# Designing a minibinder against a halobacterial RelE family toxin

The surface this binder covers combines a face of β-strands with neighboring helices, and mixes hydrophobic side chains with charged ones. It belongs to a type II toxin-antitoxin system RelE family toxin from Halobacteria. All structures and outcomes here come from computational predictions of the interface, not from measurements.

Target sequence: MTYIIDYNNDAADVYSGIDRNRKDIVVNKLYDIATNEFRQPWEWDYKEVHTRAADGRLRVGDDLRVFMSVDQDAEVLRVSDVGHRENLY

Starting binder, 94 residues: DKEAARFIALNSSKIDDAIDEIAGAADSSEESKKLKKEIEKRKKALKEAKSLKELREAFKELHYAMFYLAFLQGDPKKFGWFSDLYEEILKLEQ

Backbone model:
Amino acid sequence: MTYIIDYNNDAADVYSGIDRNRKDIVVNKLYDIATNEFRQPWEWDYKEVHTRAADGRLRVGDDLRVFMSVDQDAEVLRVSDVGHRENLY
Amino acid sequence: DKEAARFIALNSSKIDDAIDEIAGAADSSEESKKLKKEIEKRKKALKEAKSLKELREAFKELHYAMFYLAFLQGDPKKFGWFSDLYEEILKLEQ
């Protein structure tokens, strides 16, 4: 199953403020998981959480997290936040 | 079939204008030029869709072609129209 990617406005604002190298890493990770019909959410560095208006969090690189919900019925990855590791101060 | 044709007719200009805005903000790199060509190919395929199912799949292909331009070089907020139209197609398929 493949997905489209939807950023809400808050996620888009935070994402726009990160540097280009980190944007590149996030974009490539999201593209890879959205377009690979042979991999499932449990095969993406994705863990269920209940925070930041998201059902889960995707690990991206060393220090980024993408907070998103997987809507399998609509085939949409709904991104609600992008952030650094929560344990950094 | 009739629903797909109506959807395309109602939204064709909006889709063209939104794509032109995103493509117009892209840099002049060879990668961006290749993406612009792919976007035009996928836009043509979308306008030639003959069913809601073909239209939805064409929308996904267009999304993937636009994704790097919209998210690396553009403003992701300007891509919100895409998700709105995609969800309209899903409602029509019900």
């Amino acid at each position: 199953m493949t997905y489209i990617i939807d950023y809400n406005n808050d996620a888009a604002d935070v994402y726009s403020g990160i540097d280009r190298n980190r944007k590149d890493i996030v974009v490539n990770k999201l593209y890879d998981i959205a377009t690979n019909e042979f991999r499932q959410p449990w095969e993406w560095d994705y863990k269920e959480v209940h925070t930041r208006a998201a059902d889960g969090r995707l690990r991206v690189g060393d220090d980024l997290r993408v907070f998103m919900s997987v809507d399998q019925d609509a085939e949409v990855l709904r991104v609600s936040d992008v952030g650094h590791r929560e344990n950094l101060y | 079939d009739k629903e797909a044709a109506r959807f395309i007719a109602l939204n064709s200009s909006k889709i063209d204008d939104a794509i032109d805005e995103i493509a117009g903000a892209a840099d002049s790199s060879e990668e961006s030029k290749k993406l612009k060509k792919e976007i035009e190919k996928r836009k043509k395929a979308l306008k030639e869709a003959k069913s809601l199912k073909e239209l939805r799949e064409a929308f996904k292909e267009l999304h993937y072609a636009m994704f790097y331009l919209a998210f690396l070089q553009g403003d992701p907020k300007k891509f919100g129209w895409f998700s709105d139209l995609y969800e309209e197609i899903l409602k029509l398929e019900q």

The binder meets the target mainly through its third and fourth helices. Each step makes a set of swaps in the current lead, the best design so far, and is compared with it.

## Around the target's Asp6 and Tyr31

Does the D84K, E87Y variant lose affinity for the target? No, it is predicted to gain a great deal. On the binder's fourth helix, Glu87 forms a salt bridge with the target's Arg78. Tyr87 instead hydrogen bonds to Asp6 and Arg78 and packs against them and Val76, so a ring with a polar tip seems to suit this mixed surface. Position 84 has no steady contact before or after, though its share of the gain cannot be separated. Both swaps carry forward.

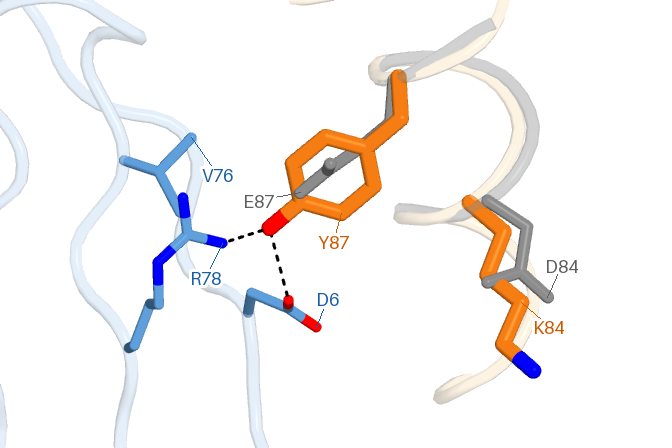
E87Y and D84K near the target's Asp6, Val76 and Arg78, with old side chains gray, new ones orange and target residues blue. In every panel, a dashed line is a polar contact in that particular model; the description keeps to bonds found in a majority of the models.

Assume Y64F and Y68W are introduced. Is binding predicted to drop? Yes, steeply. On the third helix, Tyr64 hydrogen bonds to the target's Thr2 and the backbone of Tyr3, which Phe64, lacking a hydroxyl, cannot do. Trp68 still lies against Val27, Asn28 and Tyr31 but gives up Tyr68's hydrogen bond to Asn28. Either change could contribute.

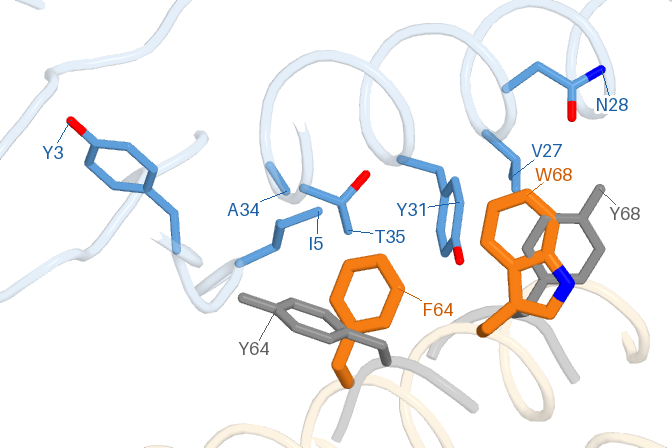
Y64F and Y68W with the target's Tyr3, Val27, Asn28, Tyr31 and Thr35.

Is the Y68F, F71V variant expected to bind the target worse? Yes, much worse. Phe68 keeps the target's Val27 and Tyr31 but loses Asn28. Further along the third helix, Val71 touches Tyr7, Tyr15 and Val27 as Phe71 does, while its backbone hydrogen bond moves from Tyr15 to Lys23. The smaller side chain probably fills this hydrophobic patch less fully.

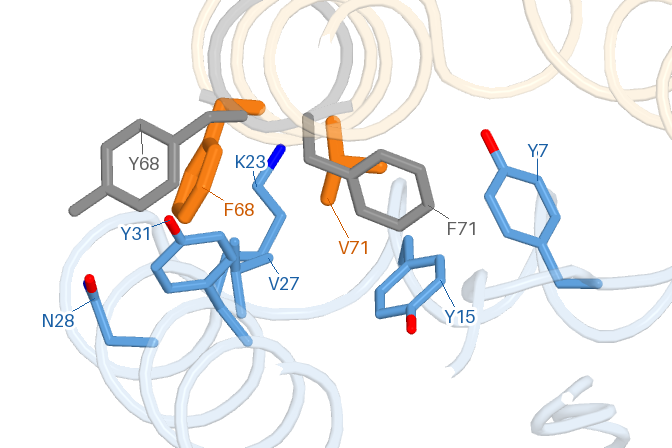
F71V and Y68F with the target's Tyr7, Tyr15, Lys23, Val27 and Asn28.

Could S83N with Y87K cost the binder some of its grip? Yes, the modelled grip loosens sharply. On the fourth helix, Asn83 adds packing on the target's Ile4 and a hydrogen bond to Asp6. Lys87, however, makes no steady contact where tyrosine spans Asp6, Val76 and Arg78. That loss is the likelier cause, and a positive charge may sit poorly beside Arg78.

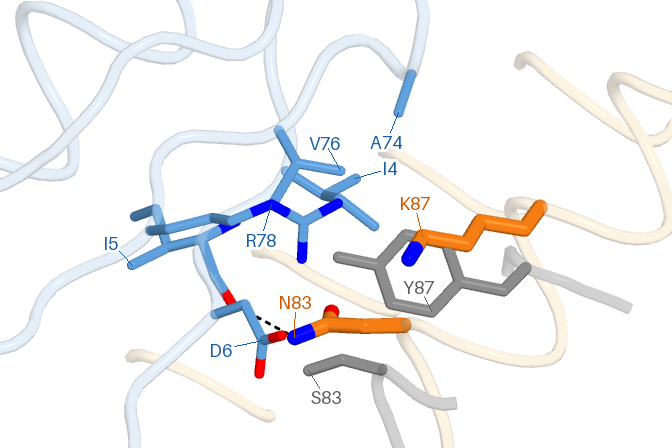
Y87K and S83N with the target's Ile4, Asp6, Val76 and Arg78.

## Along the target's helices and the adjoining strands

Is predicted binding lower or higher after F71L and L90A? Far lower. Leu71 stays on the target's Tyr15 and Val27 but loses Tyr7 and the backbone hydrogen bond to Tyr15. Near the end of the fourth helix, Ala90 no longer reaches Ala74 as Leu90 does. Both swaps plausibly thin the hydrophobic packing.

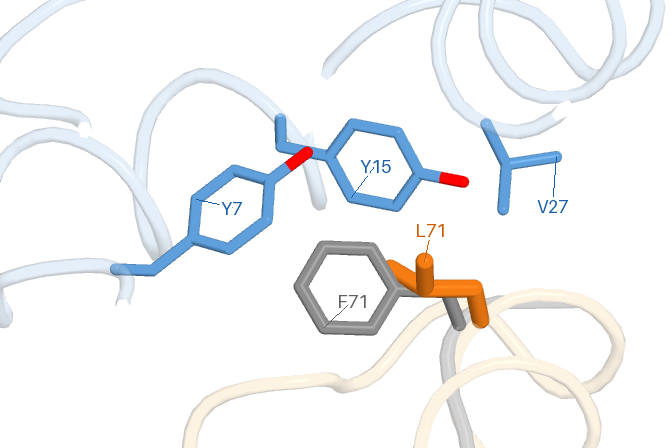
F71L with the target's Tyr7, Tyr15 and Val27.

Does the F71Y, L90F variant lose affinity? Yes, a large loss is predicted. Tyr71 adds only a hydroxyl, yet it too loses the target's Tyr7 and the backbone bond to Tyr15, perhaps because the ring must shift to accommodate a polar tip. Phe90 touches Asp73 as well as Ala74, without rescuing the pair.

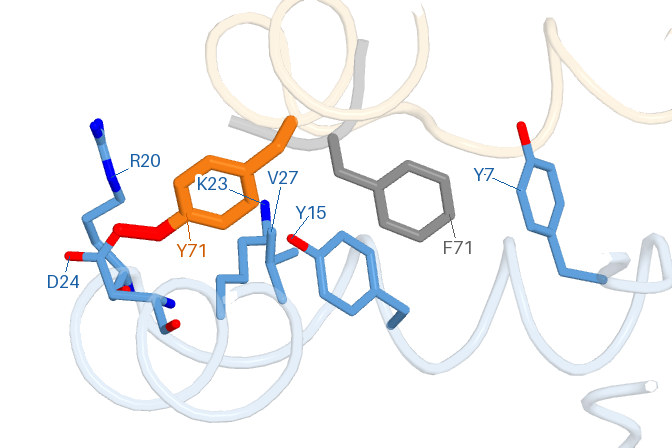
F71Y with the target's Tyr7, Tyr15, Asp24 and Val27.

Assume Y64S, Y68W and Y86H are introduced. Is binding predicted to drop? Yes, severely, and the binder cannot be placed on the target with confidence, so the new contacts are unknown. In the current lead, Tyr64 and Tyr68 flank the target's Tyr31, while Tyr86 on the fourth helix rests on Ile4 and Val76 and hydrogen bonds to the backbone of Ala74. Disturbing these sites together may remove too much anchoring.

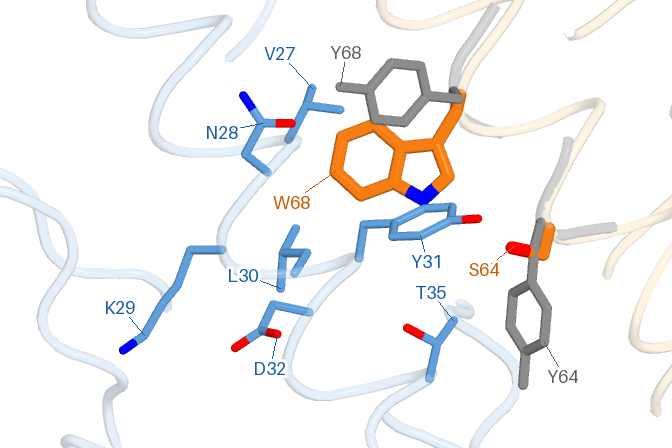
Y68W and Y64S, laid onto the earlier design's pose, near the target's Val27, Asn28, Tyr31 and Thr35.

Is the H63Q, Y64P, L72K variant expected to bind worse? No, better. All these swaps lie on the third helix. Gln63 preserves histidine's packing on the target's Ile4 and Ile5 and its hydrogen bond to the Ile5 backbone. Pro64 keeps Tyr31 and Thr35 but gives up Thr2 and Tyr3, so Tyr64's hydrogen bonds are apparently dispensable in this combination. Lys72 trades leucine's packing on Asp24 and Val27 for a salt bridge with Asp24. That charge pairing may help, although no swap is tested alone. This variant becomes the current lead.

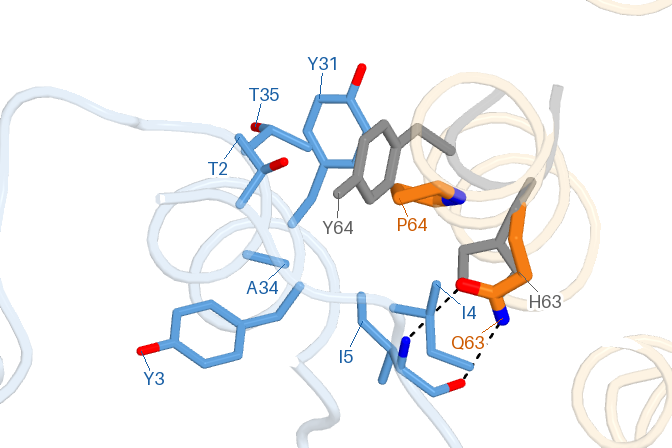
Y64P and H63Q with the target's Thr2, Tyr3, Ile4, Ile5, Tyr31 and Thr35.

Could Y68L, K72Y and G80W cost the binder some grip? Yes, the computed grip is much weaker. Leu68 loses the target's Asn28. Tyr72 gives up the Asp24 salt bridge for packing on Asp24 and Val27 and a backbone hydrogen bond to Arg20. On the fourth helix, Trp80 keeps glycine's backbone bond to Tyr7 and adds packing there. The extra bulk seems a poor exchange for the polar pairings.

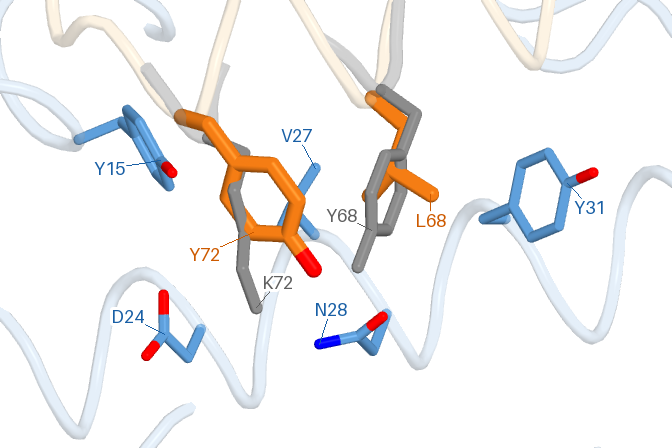
K72Y and Y68L with the target's Asp24, Val27, Asn28 and Tyr31.

Is predicted binding lower or higher after Q63N and F71M? Lower. The shorter Asn63 still hydrogen bonds to the backbone of the target's Ile5 but packs only on Ile4. Met71 retains phenylalanine's partners, though a flexible chain may fit them less snugly than a ring. The binder's Pro76 and Gly80 also lose their backbone bonds to Tyr7.

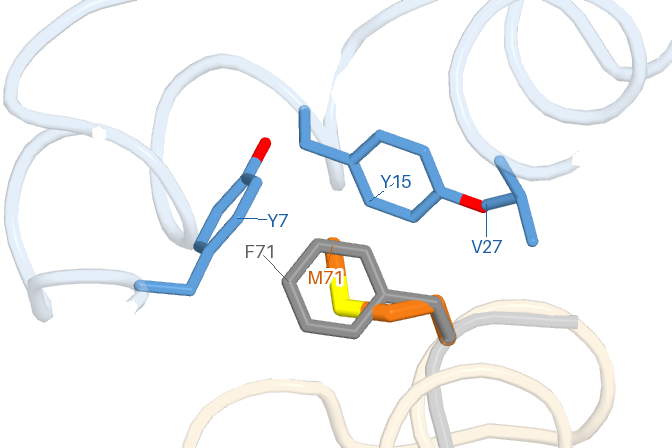
F71M with the target's Tyr7, Tyr15 and Val27.

Does the Y68H, F79D variant lose affinity? Yes, it is predicted to lose a lot. His68 keeps the hydrogen bond to the target's Asn28 and the packing on Val27 and Tyr31, so that bond alone is no guarantee. On the fourth helix, Phe79 only grazes Tyr7, and Asp79 has no steady contact. A charge here might unsettle the binder's own packing, and the salt bridge from its Lys72 to Asp24 disappears too.

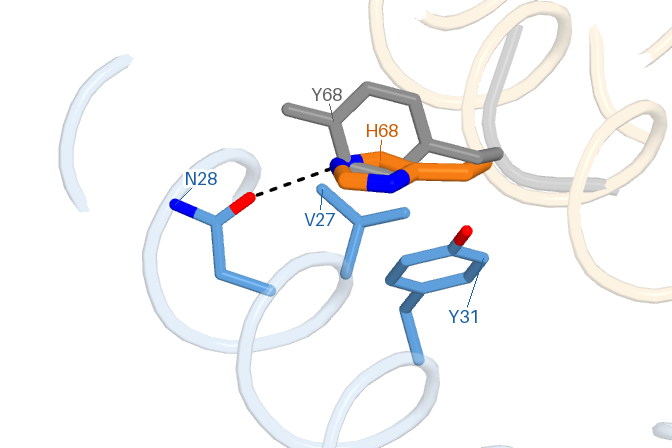
Y68H with the target's Val27, Asn28 and Tyr31.

## The strand face and the patch at the target's Ile5

Assume K77E, Y86M and Y87N are introduced. Is binding predicted to drop? Yes, by a wide margin. Glu77 loses lysine's salt bridge with the target's Asp13, as expected when a charge is reversed. Met86 keeps Ile4 but loses Val76 and Ala74, and Asn87 merely brushes Asp6. Much of the fourth helix's hold goes at once, so no single swap can be blamed.

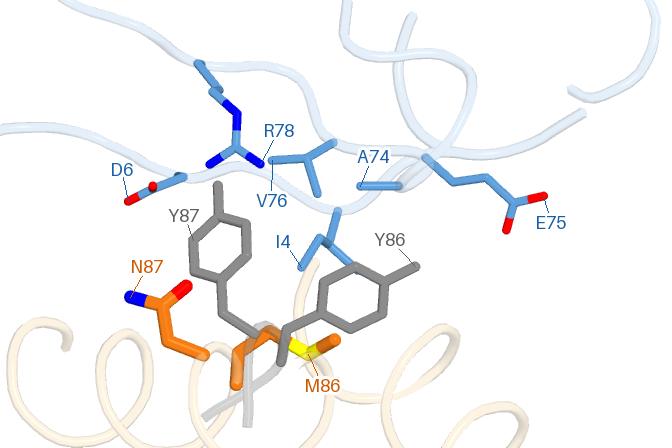
Y86M and Y87N with the target's Ile4, Asp6, Ala74, Val76 and Arg78.

Is the R42K, F67N variant expected to bind worse? Yes, far worse. Arg42, on the second helix, only skims the target's Tyr31, and Lys42 has no steady contact. On the third helix, Phe67 nestles among Ile5, Tyr7, Val27 and Leu30, whereas Asn67 hardly reaches even Ile5 and Tyr7. Placing a small polar group in this hydrophobic site is probably the main cost.

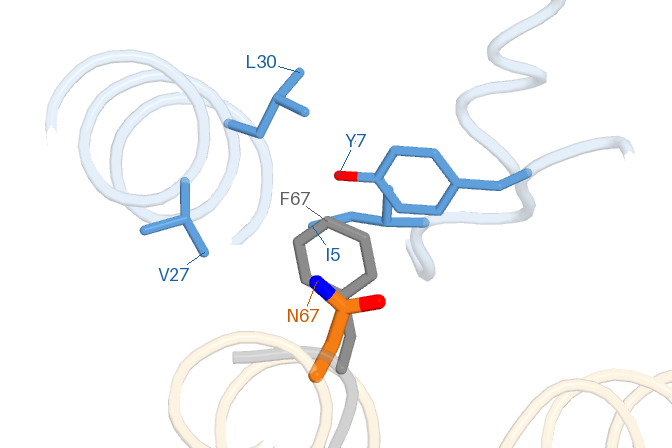
F67N with the target's Ile5, Tyr7, Val27 and Leu30.

Could A65M with F67W cost the binder some grip? Yes, the modelled grip loosens greatly. Met65 packs on the target's Tyr31, which Ala65 scarcely meets, and Trp67 keeps phenylalanine's partners, so these contacts do not explain the result. The binder's Pro76 and Gly80 lose their backbone bonds to Tyr7, as they do with Asn67. This suggests that a poor fit at 67, whether too small or too large, may displace the fourth helix.

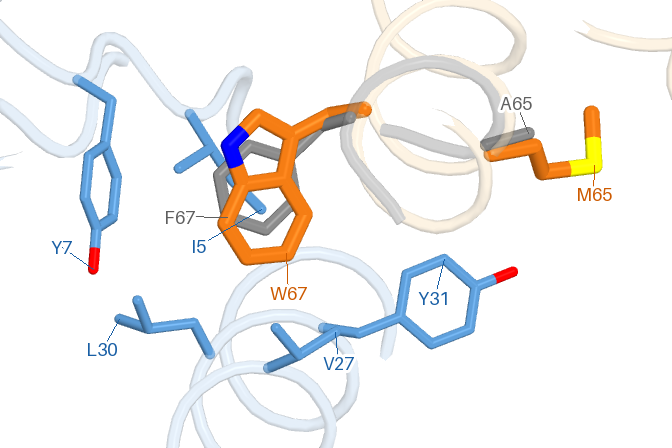
F67W and A65M with the target's Ile5, Tyr7, Val27, Leu30 and Tyr31.

## The target's Glu75, Asp13 and Asp6

Is predicted binding lower or higher after K60H, F71M and F79M? Lower. On the third helix, Lys60 forms a salt bridge with the target's Glu75, packs on Ile4 and hydrogen bonds to the Thr2 backbone. His60 hydrogen bonds to Thr2 and Glu75 but, being mostly neutral, loses the charge pairing. Met71 again keeps its partners, and Met79 has no steady contact. Since F71M also appears in an earlier setback, histidine may not be responsible.

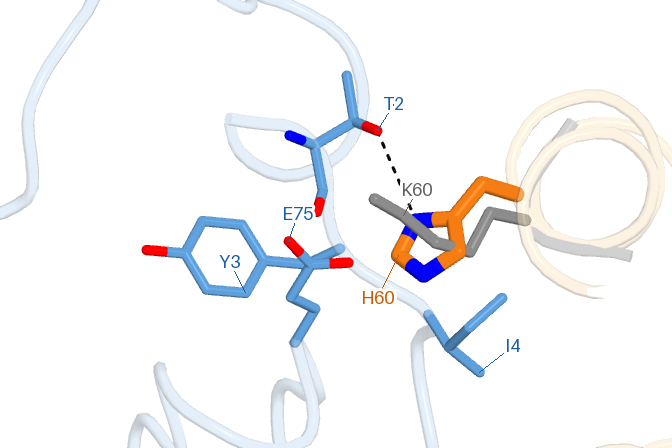
K60H with the target's Thr2, Tyr3, Ile4 and Glu75.

Does the K60R, A65K, K77R variant lose affinity? No, predicted affinity stays about the same. Arg60 preserves the salt bridge with the target's Glu75 and adds contact with Thr2 and Tyr3. Lys65 packs on Tyr31, while Arg77 touches Ala12 and Asp13 but loses the salt bridge. Gains and losses may cancel, and the current lead stays.

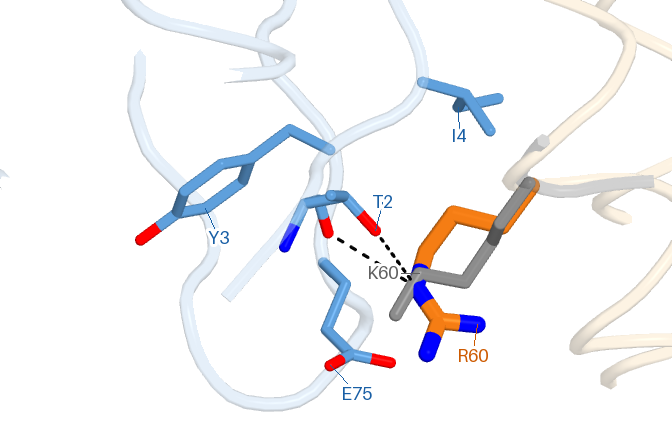
K60R with the target's Thr2, Tyr3, Ile4 and Glu75.

Assume P76R, F79Y and Y87F are introduced. Is binding predicted to drop? Yes, heavily. Arg76 loses proline's contacts with the target's Tyr7 and Tyr15 and pairs with Asp13, which the binder's Lys77 gives up. Tyr79 gains a hydrogen bond to the Ile5 backbone. Phe87 still packs on Asp6, Val76 and Arg78 but cannot hydrogen bond to them, hinting that tyrosine's hydroxyl matters as well as its ring.

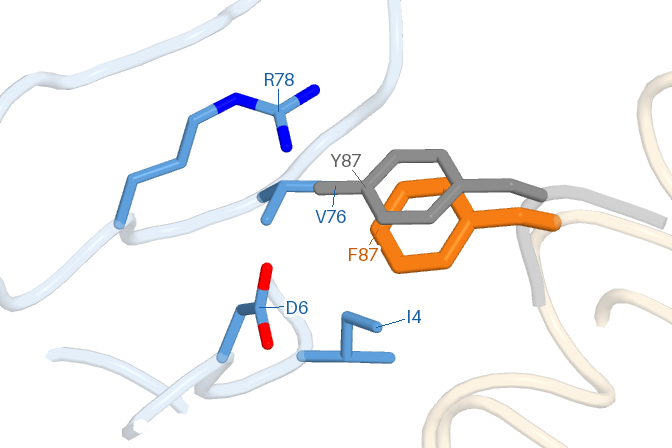
Y87F with the target's Ile4, Asp6, Val76 and Arg78.

Is the K60Y, Y86R variant expected to bind worse? Yes, much worse. Tyr60 hydrogen bonds to the backbone of the target's Ala74 but loses Thr2 and the Glu75 salt bridge. Arg86 gains a salt bridge with Asp6, yet leaves Val76 and Ala74 and sits near the like-charged Arg78. Repulsion and lost packing may outweigh the new pairing.

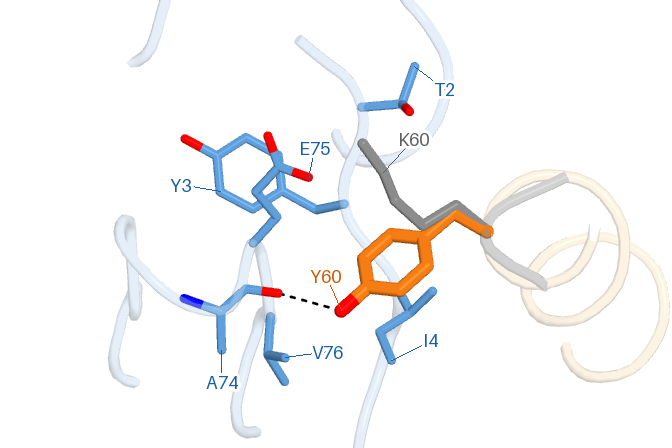
K60Y with the target's Thr2, Ile4, Ala74 and Glu75.

## The interface as a whole

The best design carries H63Q, Y64P, L72K, D84K and E87Y. It is predicted to bind far better than the start, with a confidently modelled interface in which Lys84 now forms a salt bridge with the target's Asp6.

Final binder: DKEAARFIALNSSKIDDAIDEIAGAADSSEESKKLKKEIEKRKKALKEAKSLKELREAFKELQPAMFYLAFKQGDPKKFGWFSKLYYEILKLEQ

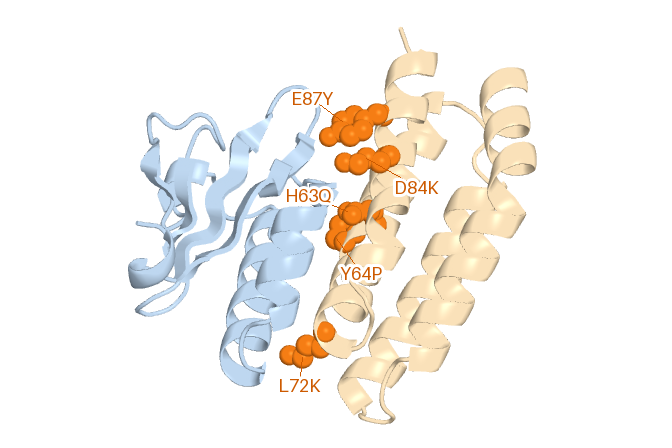
The final complex, with the target pale blue, the binder pale orange and side chains that differ from the start as orange spheres.

Because swaps come in groups, the preference at each position is an inference. At the center, the predictions favor phenylalanine at binder positions 67 and 71, covering the target's Ile5, Tyr7, Tyr15, Val27 and Leu30. They favor tyrosine where packing and hydrogen bonding meet: at 68 against Asn28 and Tyr31, at 86 against Ile4, Val76 and Ala74, and at 87 against Asp6, Val76 and Arg78.

Around the edge, they favor positive side chains facing the target's acids: Arg56 and lysine or arginine at 60 for Glu75, Lys72 for Asp24, Lys77 for Asp13 and Lys84 for Asp6. The binder's Gln63, Pro76 and Gly80 supply hydrogen bonds along the first strand, and proline is accepted at 64.

The predictions argue against resizing the central phenylalanines or making them polar, stripping the hydroxyls at 68 and 87, putting an acid at 77 or 79, and placing a positive charge at 86 or 87 beside the target's Arg78.